The target is a peptidase C51 domain-containing protein from the oyster family, Ostreidae, and the sequence here may be just one domain of it. The site combines an acidic stretch of helix with neighboring loops that carry several aromatic side chains.

The target sequence is: MVYSTITALAVGLCFIAQSFAVTKDDIYNEAKKHVGSTKWKLVGNTYKCNIFVDDVFADVGAKCPQRHPLMFWKASPIGANEWGNSNSEYVLRTKCYTHISSVSSKQRGDVIAFPSTSGSGHVGIVSYGNQYISAGDKTVDEKAIPSGKPTTVWRYNYNKQGC

We start from this 85-residue minibinder, which meets the site with two helices: QSLAQQRAEEAQALREELAAKRRAYPVIQAFVERMAREVEAGAESGDDDDDEQAERLRQLAGGQYSLGRVAKRIAYLIRRLQQLQ

All the structures and effects on binding you will meet are computed estimates, and none has been tested experimentally.

On the target, keep in mind the acidic Asp54, Asp55 and Asp59, the aromatic Phe72 and Trp73, a patch from Phe20 to Val22, and the tail from Gln161 to Cys163. Every substitution is in the binder. Each mutant is built on, and compared with, the best design so far, which I call the baseline.

We begin with p.Glu10Leu in the first helix, where the glutamate rests against the target's Gln161. Predicted binding is far weaker. The mutant has no reliable placement on the target, so there are no new contacts to inspect. Leucine may suit this polar spot poorly, but one modest contact hardly explains so large a change.

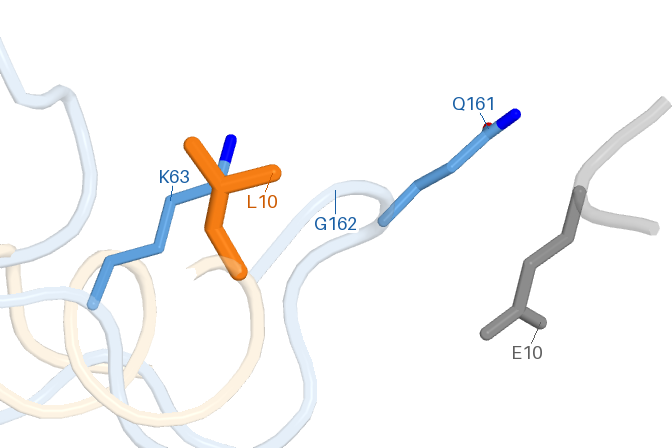
Here p.Glu10Leu is overlaid on the earlier pose near target Lys63, Gln161 and Gly162, with the old side chain gray, the new one orange and target residues blue. In every panel, a dashed line is a polar contact in that particular model; the text counts only contacts that most of the models share.

Now take p.Arg69Asn, in the second helix. This arginine forms salt bridges with the target's Asp54 and Asp55 and leans on Ala58. The mutant is predicted to bind far worse. Again the model cannot place the binder with confidence. Asparagine is both neutral and short, and may be unable to reach the aspartates with a replacement interaction.

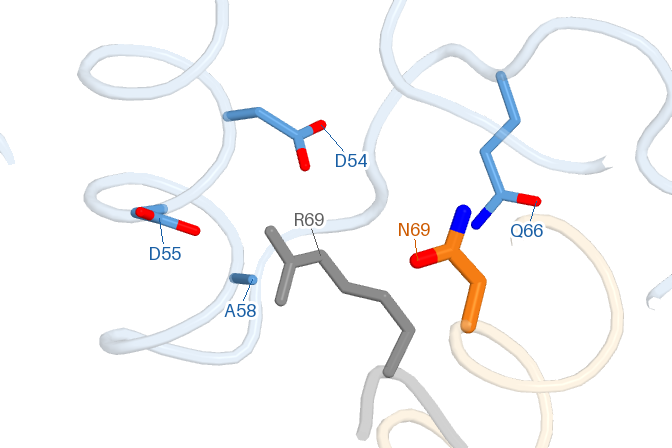
The p.Arg69Asn mutant is overlaid on the earlier pose beside target Asp54, Asp55, Ala58 and Gln66.

In the same helix, p.Gly63Ser replaces a glycine that only grazes the target's Phe72 and Trp73. The predicted effect is positive. Serine now sits against Phe72, so its small side chain probably fills a gap, and it may also steady the helix, since glycine is unusually flexible. This mutant becomes the baseline.

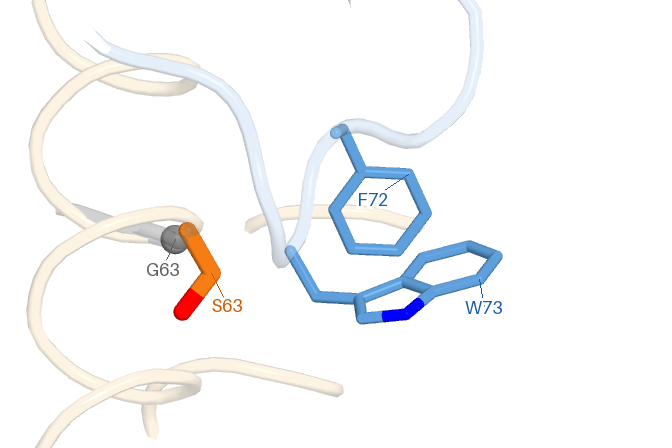
The p.Gly63Ser substitution is shown with target Phe72 and Trp73.

With p.Glu9Gln, we remove the charge from a first-helix residue that, in this baseline, just brushes the target's Gln161. Predicted binding is essentially unchanged. Glutamine makes the same faint contact, suggesting that the charge matters little here. We keep the glutamate.

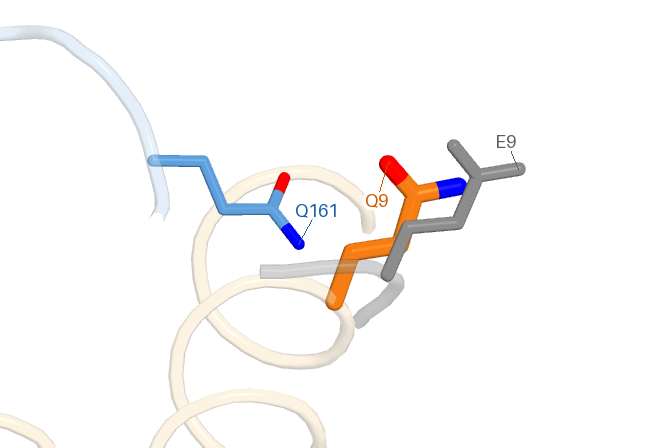
The p.Glu9Gln substitution appears beside target Gln161.

Next is p.Gly62Met, at a second-helix glycine in light contact with the target's Phe72, Trp73 and Ala75. This mutant is inferior by the score. Methionine reaches the target's Lys74, but the binder's Gln59 loses its contact with Trp73. The added bulk may disturb the fit against this loop, and Gly62 stays.

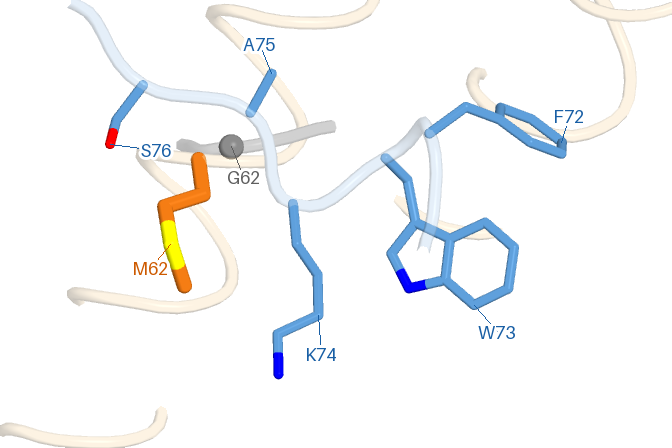
The p.Gly62Met substitution is drawn with the target loop from Phe72 to Ser76.

That glutamine lying against the target's Trp73 is itself replaced in p.Gln59Met. The predicted effect is neutral. Methionine lies against the same ring, so either long, flexible side chain seems able to do the job. The baseline stands.

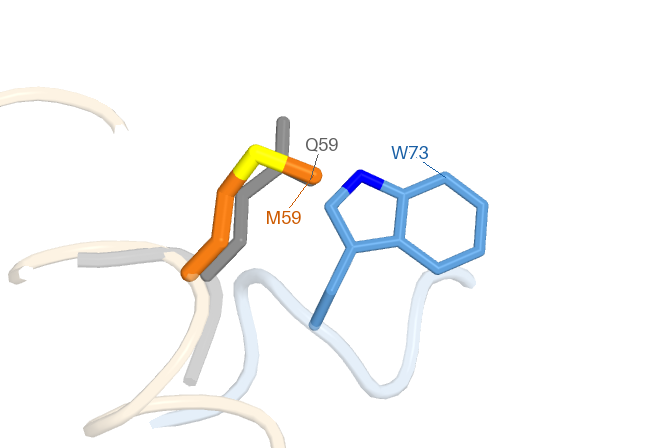
The p.Gln59Met substitution is seen next to target Trp73.

Now consider two second-helix substitutions together, p.Lys72Arg and p.Arg80Asp. The lysine touches the target's Ala58 and forms a salt bridge with Asp59, while the arginine rests on Phe20. Predicted binding is weaker, and the binder adopts a different pose.

Its Arg72 now pairs with the target's Asp54 and Asp55, touches Ile51 and Pro77, and hydrogen-bonds to the Ala75 backbone. Its Asp80 meets the target's Val43 and pairs with Lys48. New salt bridges evidently need not make a better design. This mutant cannot tell us which substitution is responsible, and neither is kept.

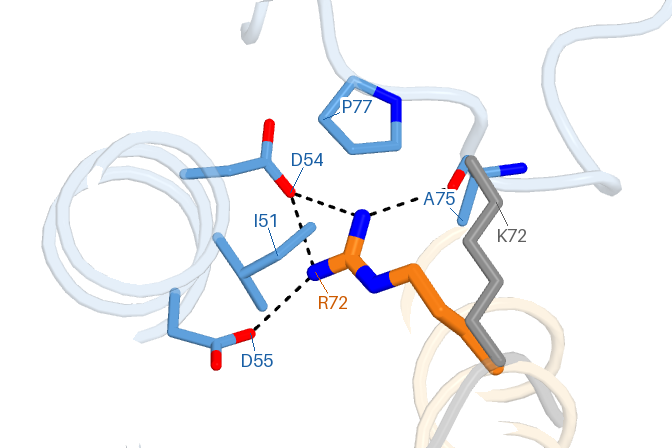
With the old binder overlaid on the new pose, p.Lys72Arg is shown among target Ile51, Asp54, Asp55, Ala75 and Pro77.

Near the end of that helix, p.Arg80Phe and p.Gln83Leu replace two polar residues that both contact the target's Phe20. The pair is predicted to bind worse. Both new side chains still lie against Phe20, so the contacts offer no clear explanation. Matching an aromatic ring with hydrophobic residues does not pay off here, and the baseline is retained.

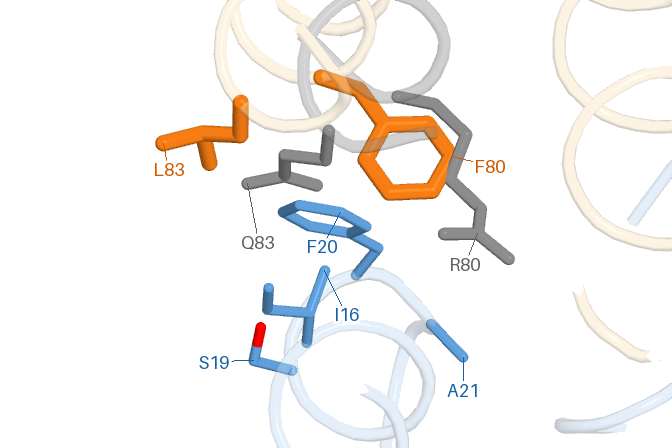
The p.Arg80Phe and p.Gln83Leu substitutions are displayed with target Ile16, Ser19, Phe20 and Ala21.

At opposite ends of the binder come p.Arg7Leu and p.Leu84Phe. The arginine has no consistent target contact, and the leucine only skims the target's Phe20. The mutant is about equal by the score. Neither new residue engages the target steadily, which probably explains the indifference, and we move on without them.

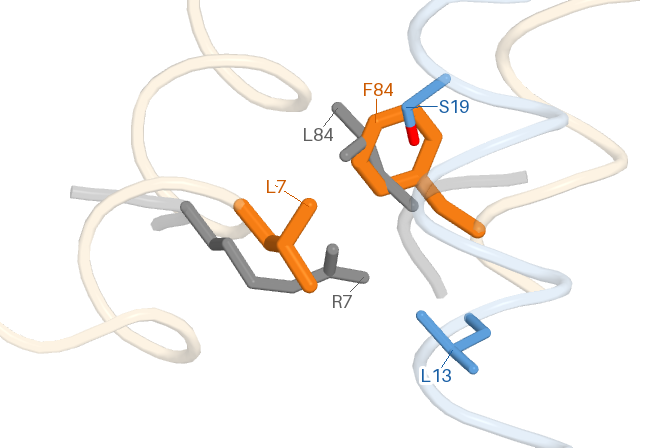
The p.Leu84Phe and p.Arg7Leu substitutions are pictured with target Leu13 and Ser19.

The following mutant combines p.Gly46Asp and p.Arg69Gln. The glycine lies in a binder loop without lasting target contact, and the arginine is the one bridging to the target's Asp54 and Asp55 beside Ala58. Predicted binding is stronger.

Gln69 gives up the salt bridges and hydrogen-bonds to Asp54, while Asp46 still makes no steady contact. Recall that asparagine at position 69 fared very badly. Glutamine has the same amide on a longer arm, so reach may matter more than charge, although the loop substitution could also contribute. Both enter the baseline.

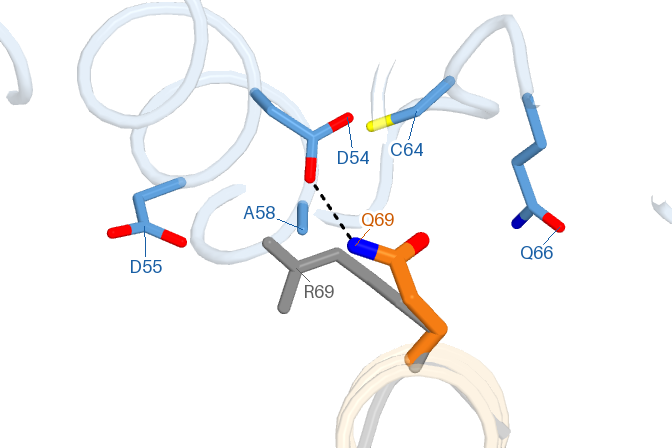
The p.Arg69Gln substitution is shown among target Asp54, Asp55, Ala58, Cys64 and Gln66.

We turn to p.Glu17Val with p.Arg73Gln. The glutamate, in the first helix, scarcely touches the target's Lys63. The arginine, in the second, lies against that lysine despite their like charges, and hydrogen-bonds to the target backbone at Gly61 and Gly162. The predicted effect is negative.

Neither new residue holds a contact, and the pose shifts. The binder's Tyr76 trades the target's Val22 for Val60, its Arg79 gains a hydrogen bond to the Asp59 backbone, and its Arg80 leaves Ala21. Losing the hydrogen bonds of Arg73 is a plausible cause, though the pair was not separated. Both are set aside.

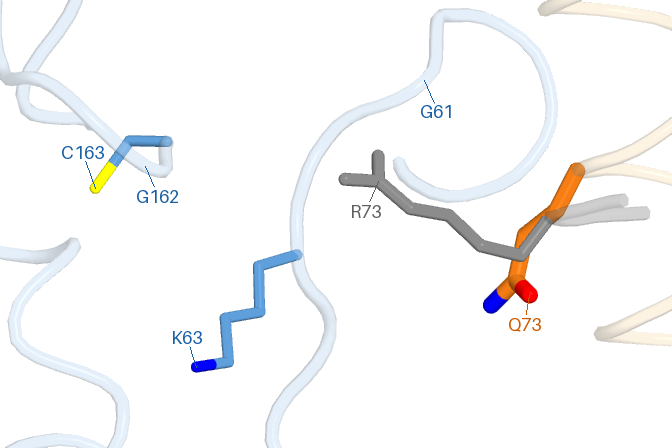
The p.Arg73Gln substitution appears with target Gly61, Lys63, Gly162 and Cys163.

Here is p.Lys72Arg on its own, replacing the lysine that touches the target's Ala58 and pairs with Asp59. This mutant is superior by the score. Arginine preserves those contacts and adds a salt bridge to Asp55, although the binder's Gln83 lets go of Phe20.

The broad guanidinium group probably spans the aspartates better than lysine's amine can. The earlier result with this substitution may reflect its partner, p.Arg80Asp, or the fact that Arg69 then already engaged Asp55. Arg72 joins the baseline.

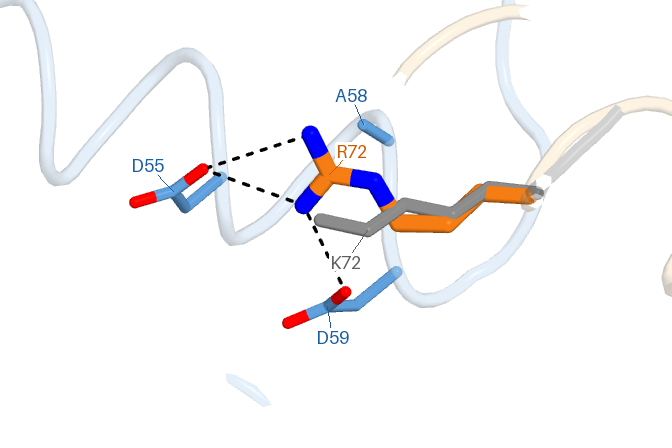
The p.Lys72Arg substitution is drawn beside target Asp55, Ala58 and Asp59.

Then we have p.Glu10His with p.Arg80Asn. By now the glutamate only grazes the target's Gln161, while the arginine lies across Phe20 and Ala21. The mutant is predicted to bind worse. Neither replacement keeps a steady contact, the pose moves, and the binder's Arg73 loses a hydrogen bond to the target's Cys163 backbone. Asparagine may be too short for the Phe20 patch, but position 10 has been sensitive too, so either could be responsible. The baseline holds.

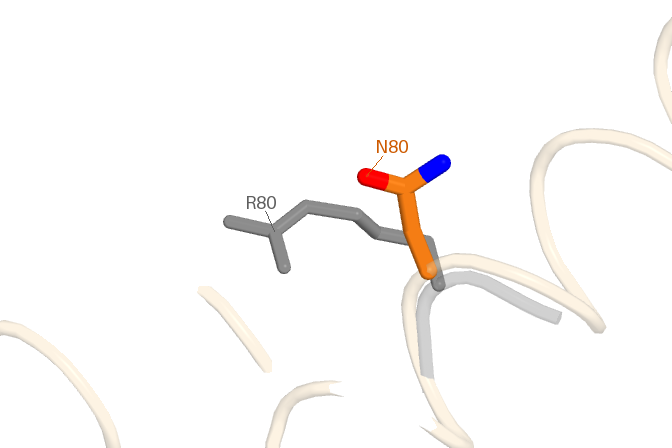
The p.Arg80Asn substitution is shown with the old binder overlaid on the new pose, and no target residue is near enough to draw.

Another mutant joins p.Gln59Met to p.Ala75Lys, both in the second helix. The glutamine rests on the target's Trp73, and the alanine has no regular partner. Predicted binding stays about the same. Methionine again takes over the Trp73 contact, and lysine finds nothing to hold, so the interface seems little altered. Neither is adopted.

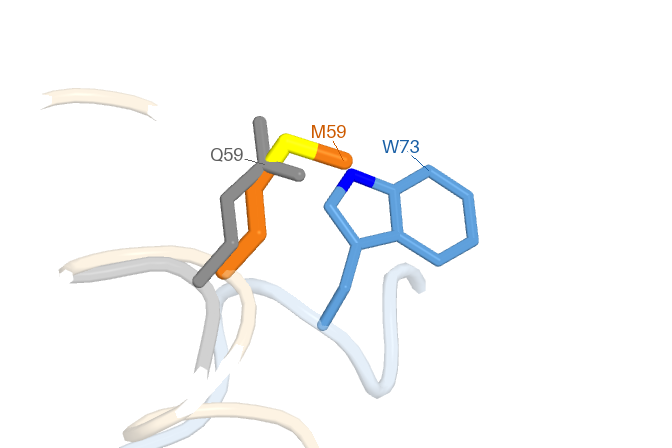
The p.Gln59Met substitution is viewed alongside target Trp73.

Consider p.Glu9Asp with p.Ser66Asn. The glutamate lightly touches the target's Gln161, while the serine, in the second helix, sits against Phe72 and hydrogen-bonds to its backbone. Predicted binding is weaker.

Asp9 still brushes Gln161, and the binder's Ala13 gains a contact there. Asn66 touches the target's Phe72 and Ala75, but its hydrogen bond goes to the target's Gln66. Losing the bond to the Phe72 backbone may be the cost, though p.Glu9Asp cannot be excluded. We keep neither.

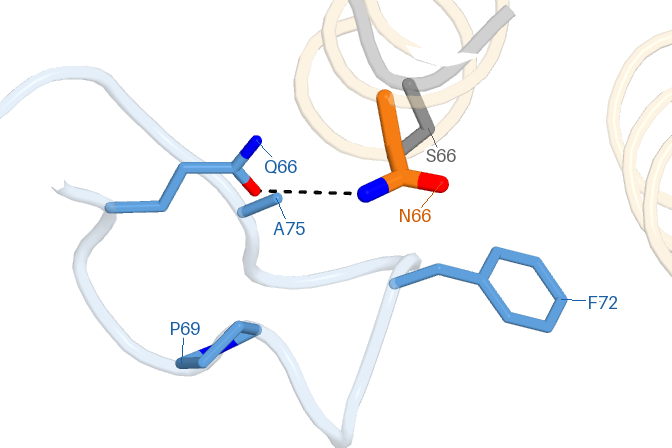
The p.Ser66Asn substitution is shown among target Gln66, Pro69, Phe72 and Ala75.

The best design therefore carries p.Gly46Asp, p.Gly63Ser, p.Arg69Gln and p.Lys72Arg. It is predicted to bind far better than the starting design, with a confidently modeled interface.

Its sequence is: QSLAQQRAEEAQALREELAAKRRAYPVIQAFVERMAREVEAGAESDDDDDDEQAERLRQLAGSQYSLGQVARRIAYLIRRLQQLQ

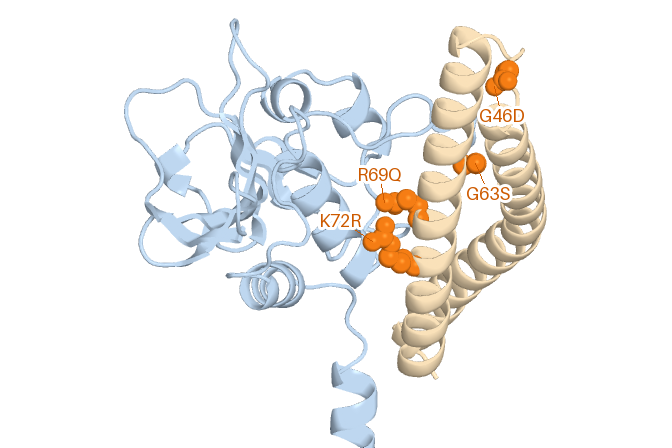
The whole final complex has the target in pale blue, the binder in pale orange, and side chains that differ from the start as orange spheres.

So what does this target want from a binder? Along its acidic helix, the predictions favor arginine at binder position 72, spanning Asp55 and Asp59, and a polar side chain at 69 long enough to reach Asp54. Glutamine serves there, in company with Asp46. Beside the target's Phe72, they favor small residues: serine at 63 and 66, both hydrogen-bonding to its backbone, and glycine at 62. Position 59 accepts glutamine or methionine against Trp73.

The binder's Ile28 and Phe31 also cover that aromatic loop, its Tyr65 hydrogen-bonds to the target's Asp54, and its Tyr76 rests on Val22 and Gly61, though none of these was varied. Arg73, bonded to the target backbone, and Arg80, against Phe20 and Ala21, look worth preserving, on evidence from double mutants only.

The predictions argue most strongly against leucine at 10 and asparagine at 69, and also against methionine at 62 and the hydrophobic pair at 80 and 83. Above all, they favor side chains whose size and reach fit the target surface they face.